The target is a DUF3253 domain-containing protein from Bradyrhizobium.

Target sequence: MTNETPGEAPTFDSTLRWDEVELPSPIAESDLDDVLFSVMQPQWRKTAMILVKADERCRERSWPIGLAVLAARVQALAEAGRIDHQGELRYWRFSEVRLKP

Starting antibody Fv: VH: QVQLVQSGAEVKKPGASVKVSCKAFGYTFTNYLIHWVRQAPGQGLEWVGWIYPKGGLTRYAQKFQGRVTMTRDTSISTAYMELSRLRSDDTAVYYCARDTGGIDDILDSWGQGTMVTVSS VL: DIQMTQSPSSVSASVGDRVTIACQASQYIDDYLNWYQQRPGKAPQLLIYAASNLHSGVPSRFSGSGSGTDFTLTINSLQPEDFATYYCQQSDSTPTTFGGGTKLEIK

The two are predicted to dock like this:
């Protein structure tokens, strides 16, 4: 992977909420949760990193699940208290998540 | 050409505070994180935190939470790190460094360093 | 926090030698590993990012390899200006952490 373009850094964010998502059959909500938990750790990781890693896992499975859908699910998991977060999750570069102890 | 220029060396007594500045040249200051990293004499590198100059958002290493404050003045493209309640083990060279703007904390440009000496 | 262990802590070598420096992470960090060179009395400078990519202007005698937990910096045909301390840095988890450094001394 080459250097990122040194110009203005993008904010990776989305306003999509989980209640707006319809998952393509046969992918279940729990299937996405399994992917998301598999790329989280007890240490804080940037939300953007979690989303990139989860996207890679979905691509490996040939799932048509994009970053916005994954971000909506991360938000829902945090709101449900199933993962820890710090910072504003909408701003992927400026927030972190971790598995609950 | 990206350049970070830091303020001069400081000598402080225990219990005092120090404020180090880092002036940025050659890029859009508000678009990149500025990290602060310190190095005690003869020791390795220790991350202190970062500031995002657009809006002033910060993240500090837990060890420094409560003693460090990072700020910036966007009108003069300058970041600041203030460390309070200094003690002798805060003696170090303090560096500012620019993040490349990705997710990887790649520190592609460093200031020259500011020696802070804390002694009674 | 992710602990980064560098080995050896120091190495003596001659001009023209091939030198290998190891860095081990306390947990899986993918390829989120950067290398820095610090010459005596100077600030660190980026050498390699994402385990194996040379930063602009870095001589091709430097190379990086590894992923997961085990990483290697290699200097082929050592030059006098390569006398420095080398640090690895993981950027997988917050806080970012550095290895303890490897001091390269020229015989």
């Amino acid at each position: 992977m080459t250097n990122e373009t040194p110009g203005e850094a993008p904010t990776f964010d989305s306003t999509l909420r989980w209640d707006e998502v319809e998952l393509p059959s046969p992918i279940a909500e729990s299937d996405l949760d399994d992917v998301l938990f598999s790329v989280m750790q007890p240490q804080w990781r940037k939300t953007a990193m979690i989303l990139v890693k989860a996207d890679e896992r979905c691509r490996e499975r040939s799932w048509p699940i994009g970053l916005a859908v994954l971000a909506a699910r991360v938000q829902a998991l945090a709101e449900a208290g199933r993962i820890d977060h710090q910072g504003e999750l909408r701003y992927w570069r400026f927030s972190e998540v971790r598995l609950k102890p | 050409q990206v350049q970070l220029v830091q303020s001069g060396a400081e000598v402080k007594k225990p219990g005092a505070s120090v404020k180090v500045s880092c002036k940025a040249f050659g890029y859009t200051f508000t678009n990149y994180l500025i990290h602060w990293v310190r190095q005690a004499p003869g020791q390795g590198l220790e991350w202190v935190g970062w500031i995002y100059p657009k809006g002033g958002l910060t993240r500090y290493a837990q060890k420094f939470q409560g003693r460090v404050t990072m700020t910036r003045d966007t009108s003069i493209s300058t970041a600041y790190m203030e460390l309070s309640r200094l003690r002798s083990d805060d003696t170090a060279v303090y560096y500012c460094a620019r993040d490349t703007g990705g997710i990887d904390d790649i520190l592609d440009s460093w200031g020259q360093g500011t020696m802070v000496t804390v002694s009674s | 926090d992710i602990q980064m262990t560098q080995s050896p802590s120091s190495v003596s070598a001659s001009v023209g030698d091939r030198v290998t420096i190891a860095c081990q992470a306390s947990q899986y960090i993918d390829d989120y590993l950067n290398w820095y060179q610090q010459r005596p009395g100077k600030a660190p400078q980026l050498l390699i990012y994402a385990a194996s990519n040379l930063h602009s202007g870095v001589p091709s005698r430097f190379s990086g390899s590894g992923s997961g937990t085990d990483f290697t910096l290699t200097i082929n045909s050592l030059q006098p200006e390569d006398f420095a301390t080398y640090y690895c840095q993981q950027s997988d988890s917050t806080p970012t952490t550095f290895g303890g450094g490897t001091k390269l001394e020229i015989k």

All structures and outcomes described here are computed, and none rests on a binding measurement.

Round 1 tests H:Y32N (H: and L: mark the antibody's heavy and light chains, target residues have no prefix, and each chain is numbered sequentially). The original CDR-H1 tyrosine hydrogen-bonds to the backbone of G7. The variant ranks about level with the parent, meaning the best design so far, and is not kept. The asparagine makes no steady contact, the pose shifts and L:Q27 loses its hydrogen bond to Q41, so these interactions appear dispensable here.

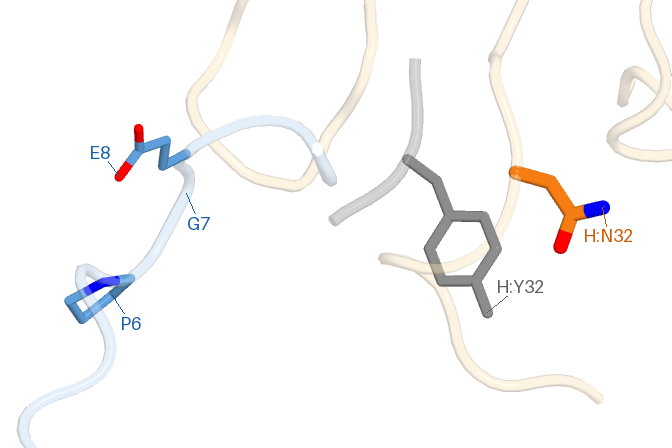
H:Y32N beside P6, G7 and E8, with the old side chain in gray, the new one in orange and target residues in blue. Each close-up shows one of several predicted models, with close polar atoms joined by dashes; some don't hold up in repeat predictions, and the text doesn't count them.

Round 2 introduces L:D92L+L:T94Y in CDR-L3, where the aspartate forms a salt bridge with R45 and the threonine makes a backbone-to-backbone hydrogen bond with W44. The predicted effect is negative, and the parent stays. The variant cannot be placed reliably on the target. Loss of the charge facing R45 is a plausible cause, as is the bulk of the tyrosine.

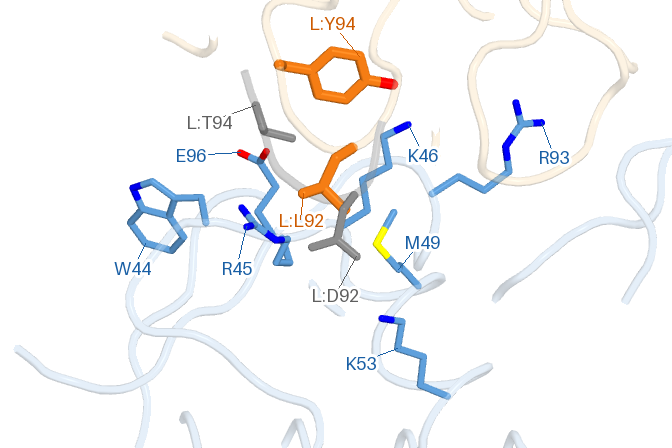
L:D92L+L:T94Y with W44, R45, K46 and E96.

In round 3, H:N31D replaces a CDR-H1 asparagine that hydrogen-bonds to E8. Expected affinity is essentially unchanged, and the parent is retained. The pose shifts and the aspartate finds no lasting partner, which suggests that the bond to E8 contributes little.

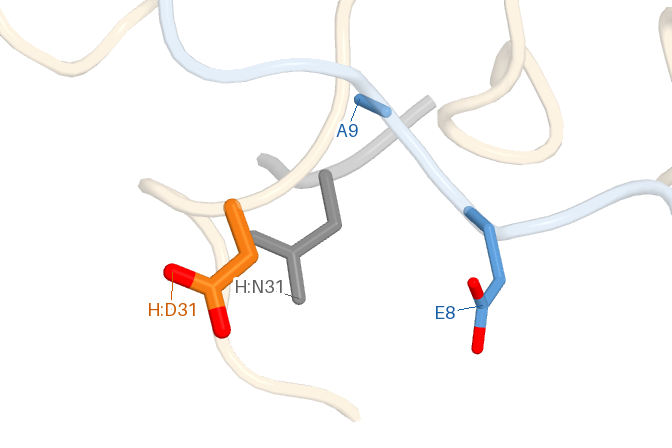
H:N31D near E8 and A9.

Round 4 combines H:D105W+L:Y32F. The CDR-H3 aspartate forms a salt bridge with K46, and the CDR-L1 tyrosine rests against M49. The pair ranks about the same as the parent and is not adopted. The tryptophan lies against K46 and E96, while the phenylalanine stays on M49. The backbones of H:G102 and H:D104 gain hydrogen bonds to K46, and L:Q27 loses its bond to Q41. The new contacts may offset the missing salt bridge.

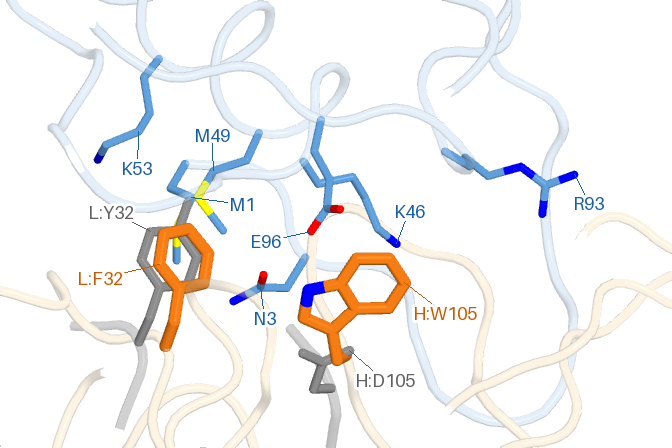
H:D105W+L:Y32F with K46, M49, K53 and E96.

Round 5 applies L:D30Q+L:D92W to aspartates in CDR-L1 and CDR-L3 that form salt bridges with K53 and R45, respectively. The variant ranks far lower and is dropped. Its placement is too uncertain to assign contacts. Removing both acids probably spoils the match to this basic patch, although the large tryptophan may also interfere.

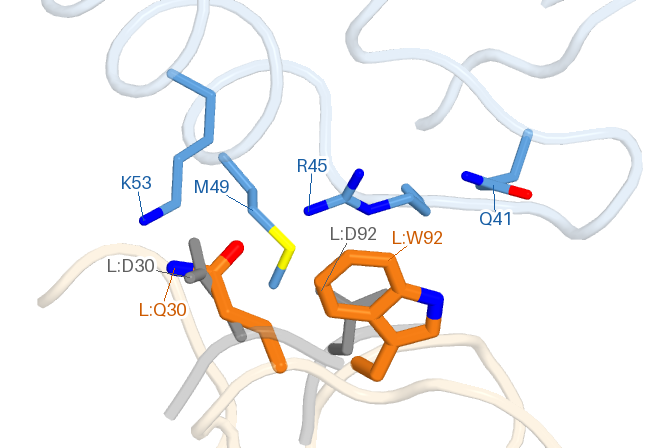
L:D30Q+L:D92W with Q41, R45, M49 and K53.

Round 6 tests H:Y32S, again replacing the tyrosine bonded to the G7 backbone. The predicted effect is neutral, so the starting design remains the parent. The serine has no consistent contact, and L:D30 gains a salt bridge with R45. As in round 1, the aromatic ring seems unnecessary.

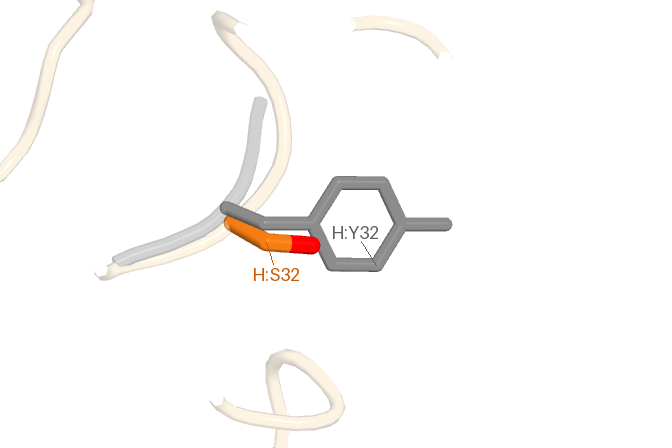
H:Y32S, with the old binder superimposed on the new pose.

Round 7 introduces H:G55L+L:S91G. The CDR-H2 glycine has no steady target contact, and the CDR-L3 serine only grazes M49. The modelled interface improves, and this variant becomes the parent. The leucine reaches Y91, while the new glycine still brushes M49. Elsewhere, L:Q27 packs against Q43 and L:D30 pairs with R45. Covering an aromatic ring with a nonpolar side chain is a reasonable explanation, but neither mutation is tested alone.

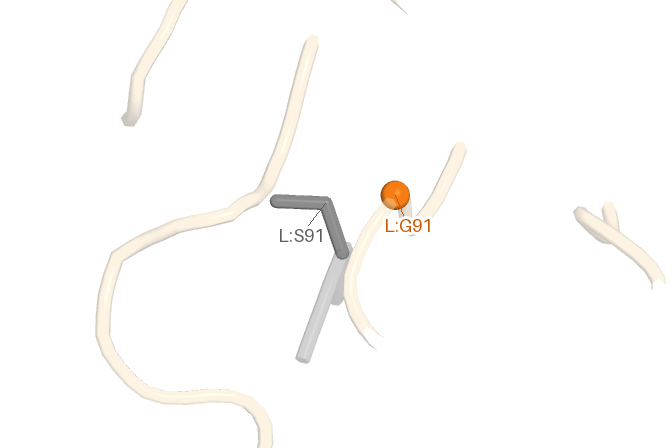
The site of L:S91G, with no target residue near enough to be drawn.

In round 8, H:L55W+H:D104G replaces the leucine on Y91 and a CDR-H3 aspartate in marginal contact with K46. The pair is expected to reduce affinity and is discarded. The tryptophan spans Y91 and F94, and the glycine backbone hydrogen-bonds to E4, but H:G101 loses its backbone bond to R93. The larger ring may fit less well, or the extra glycine may loosen CDR-H3.

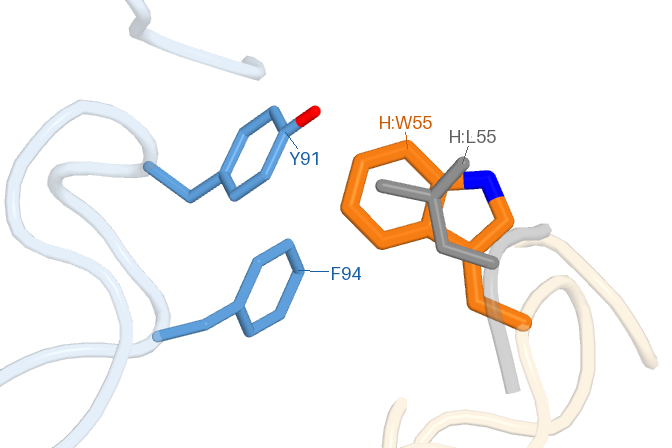
H:L55W beside Y91 and F94.

Round 9 tests H:G102K+L:T94D. The CDR-H3 glycine lightly touches N3 and R93, while the threonine bonds to the W44 backbone and lies against E96. The variant ranks higher, and both mutations are carried forward. The lysine only skims R93. The aspartate keeps the threonine's contacts, packs against W44, and engages K46 through a salt bridge and a hydrogen bond to its backbone. These interactions may outweigh the like charge of nearby E96, although the lysine's share is unresolved. Among other adjustments, H:I103 reaches V52 but loses a backbone bond to K46, L:D92 gains a salt bridge with K53, and L:D30 releases R45.

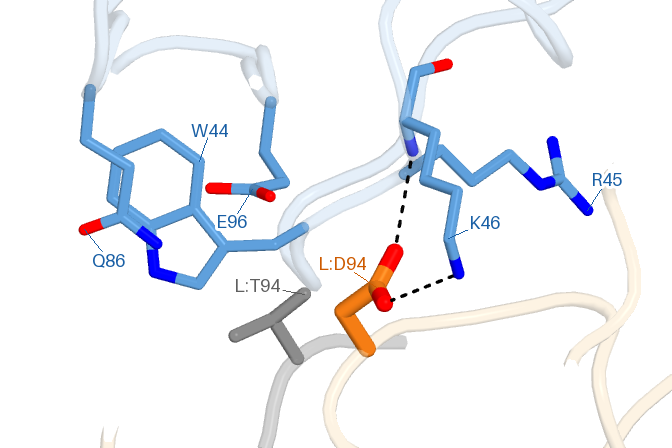
L:T94D with W44, R45, K46, Q86 and E96.

Round 10 applies L:Y32F alone, removing the hydroxyl from the tyrosine on M49. The modelled interface deteriorates sharply, and the parent stays. The phenylalanine contacts M49 and K53, but the pose shifts. L:D92 loses K53 and L:Q27 loses Q41, although L:D30 regains R45. The hydroxyl may help hold this particular arrangement. Since the same mutation is tolerated in round 4, its cost apparently depends on the parent or on the accompanying mutation.

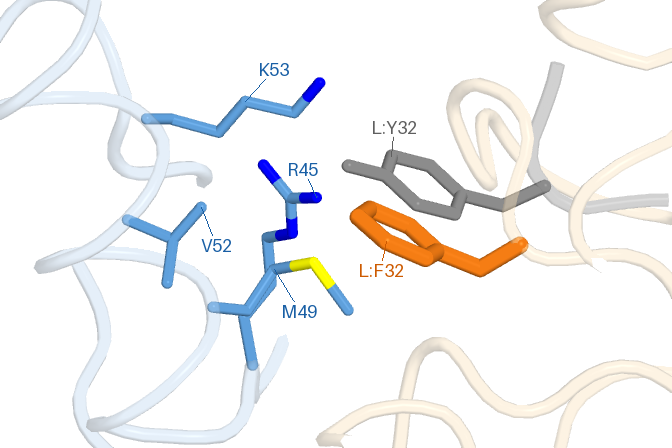
L:Y32F with R45, M49, V52 and K53.

Round 11 combines H:G101A+L:Y32N, changing a CDR-H3 glycine that brushes A9 and R93 along with the tyrosine on M49. The predicted effect is strongly negative, and neither is kept. In a shifted pose, the alanine grazes P10 and F12 and the asparagine still meets M49. New backbone bonds to K46 appear, but the L:D92 bridge to K53 again breaks. The resemblance to round 10 points toward loss of the tyrosine, without excluding a cost from the alanine.

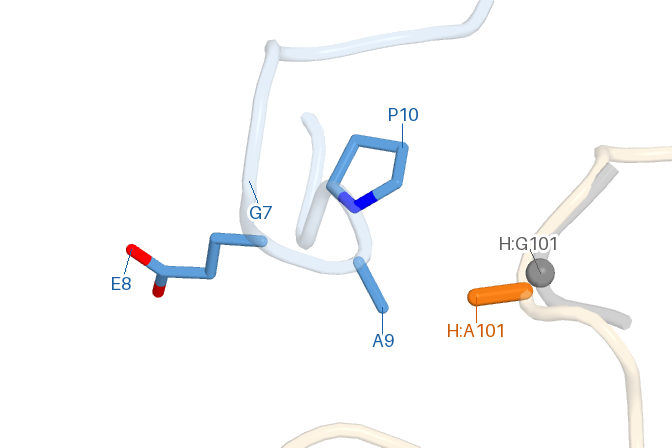
H:G101A near G7, E8, A9 and P10.

In round 12, H:K102G+L:D92N reverts the lysine at the edge of R93 and neutralizes the aspartate paired with R45 and K53. The variant ranks far below the parent and is set aside. The glycine remains in slight contact with R93, and the asparagine hydrogen-bonds to Q41 and R45. The pose shifts, and L:D94 loses its packing with W44 and its bond to the K46 backbone. Neutral hydrogen bonds may be a poor substitute for the salt bridges, though removing the lysine could also matter.

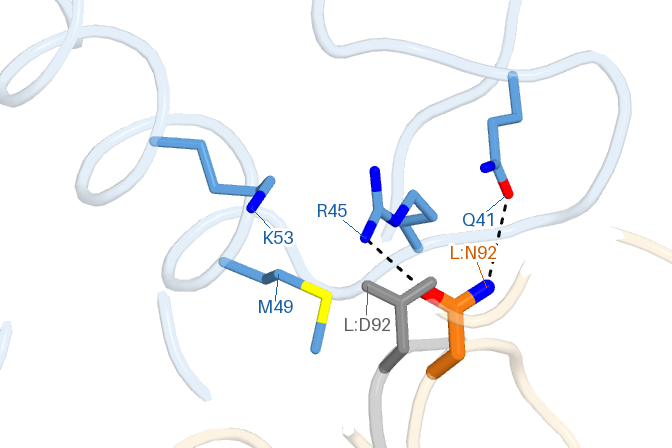
L:D92N with Q41, R45, M49 and K53.

Round 13 introduces H:L57N+L:Y32S at a CDR-H2 leucine resting on F94 and the tyrosine resting on M49. This combination is expected to reduce affinity greatly, so the parent is unchanged. The asparagine still contacts F94, whereas the serine scarcely reaches M49, and L:Q27 loses its bond to Q41. Both mutations place polar groups against hydrophobic target side chains, and either could account for the decline.

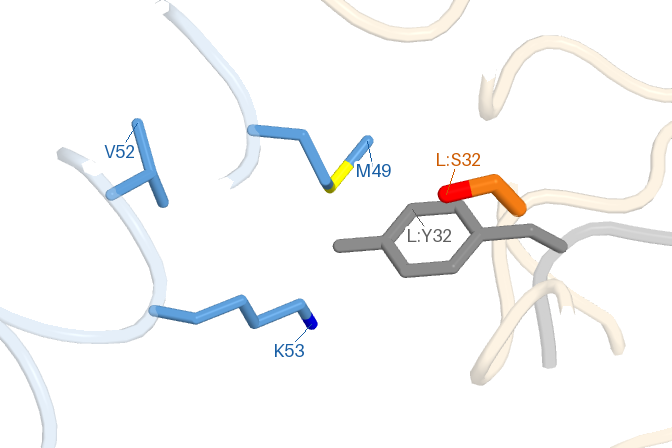
L:Y32S beside M49, V52 and K53.

Round 14 tests L:D92N+L:D94L. The first aspartate pairs with R45 and K53, and the second contacts W44, K46 and E96. The modelled interface deteriorates, and the variant is dropped. The pose moves, leaving the asparagine with a hydrogen bond to R45. The leucine packs against K46, F94 and E96 and bonds to E96 through its backbone. The added packing apparently fails to make up for the lost charge pairing.

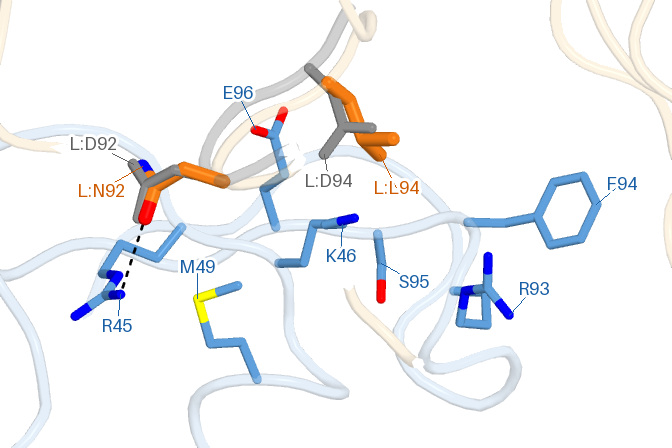
L:D92N+L:D94L near R45, K46, F94 and E96, with the old binder superimposed on the new pose.

In round 15, H:I103L changes the CDR-H3 isoleucine that sits against the helical residues A48, M49 and V52. The variant ranks lower, and isoleucine is retained. Leucine touches the same residues, so the contacts do not explain the result. The branching of isoleucine may better suit the helix surface or the conformation of the loop.

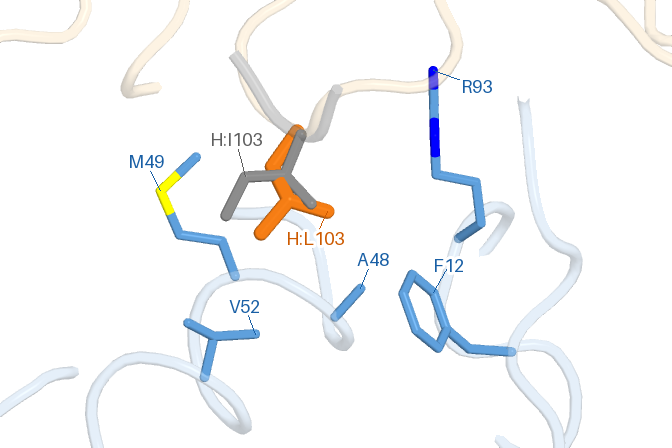
H:I103L with F12, A48, M49, V52 and R93.

Round 16 applies L:D92I alone to the aspartate bridging R45 and K53. The predicted effect is large and negative, and the parent stays. The isoleucine packs against R45 and M49 and makes a backbone-to-backbone hydrogen bond with K46, but the salt bridges are gone, and L:Q27 and L:S93 lose their bonds to Q41. This result isolates the position and, in line with every other variant there, suggests a need for negative charge.

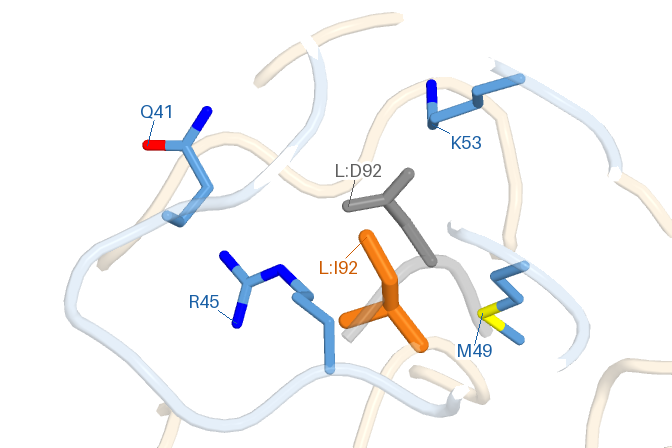
L:D92I with Q41, R45, M49 and K53.

Round 17 tests H:L33A, shortening a CDR-H1 leucine that lies against F94. The mutation is expected to enhance affinity and is adopted. The alanine makes only glancing contact with F94, and H:Y32 no longer packs against G7, so no gained contact accounts for the result. One possibility is that the smaller side chain relieves crowding and lets F94 settle against CDR-H2.

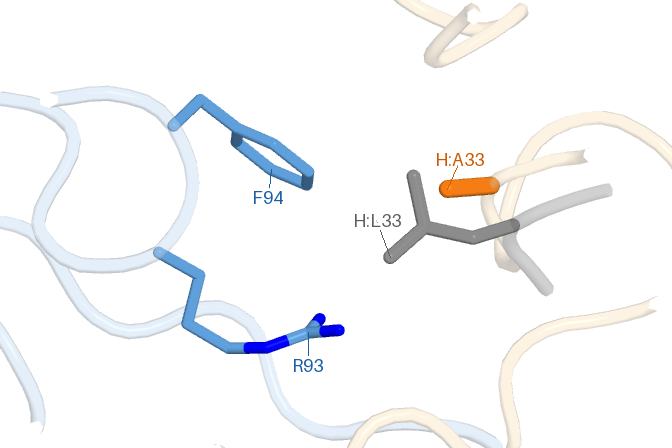
H:L33A beside R93 and F94.

The round 17 design is the best overall. It carries H:L33A+H:G55L+H:G102K+L:S91G+L:T94D, ranks far higher than the starting design, and has a confidently predicted interface.

Final sequence: VH: QVQLVQSGAEVKKPGASVKVSCKAFGYTFTNYAIHWVRQAPGQGLEWVGWIYPKLGLTRYAQKFQGRVTMTRDTSISTAYMELSRLRSDDTAVYYCARDTGKIDDILDSWGQGTMVTVSS VL: DIQMTQSPSSVSASVGDRVTIACQASQYIDDYLNWYQQRPGKAPQLLIYAASNLHSGVPSRFSGSGSGTDFTLTINSLQPEDFATYYCQQGDSDPTTFGGGTKLEIK

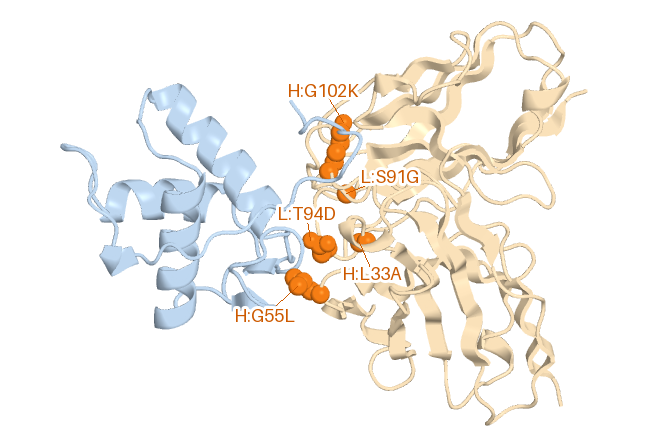
The final complex, with the target in pale blue, the binder in pale orange and the side chains that differ from the start as orange spheres.

Against this target, the predictions favor an acidic light-chain surface facing R45, K46 and K53. Aspartate at L:92, paired with R45 and K53, has the clearest support. L:D94 pairs with K46 and bonds to the W44 backbone, while L:D30 pairs with K53, though these positions are changed only in combinations. H:D105 also pairs with K46 but appears more replaceable. Nearby, the polar residues L:Q27 and L:S93 hydrogen-bond to Q41.

The predictions also favor closely fitted packing on two hydrophobic surfaces. On the helix bearing A48, M49 and V52, isoleucine is preferred to leucine at H:103, and tyrosine to phenylalanine at L:32 in the improved design. Y91 and F94 are covered by H:W50, H:Y52, H:L55 and H:L57, with a small residue preferred at H:33 and H:R59 supplying a positive partner for E96. H:K102, which contacts T5 in the final model, and L:G91 belong to favorable pairs, but their individual value is unknown. The contacts of H:N31 and H:Y32 with the target's N-terminal loop seem to matter little.

The changes to avoid, on these predictions, are neutralizing the light-chain acids, placing small polar residues against M49 or F94, and adding bulk on the assumption that more contact is better. Even conservative substitutions along the helix can lower predicted affinity.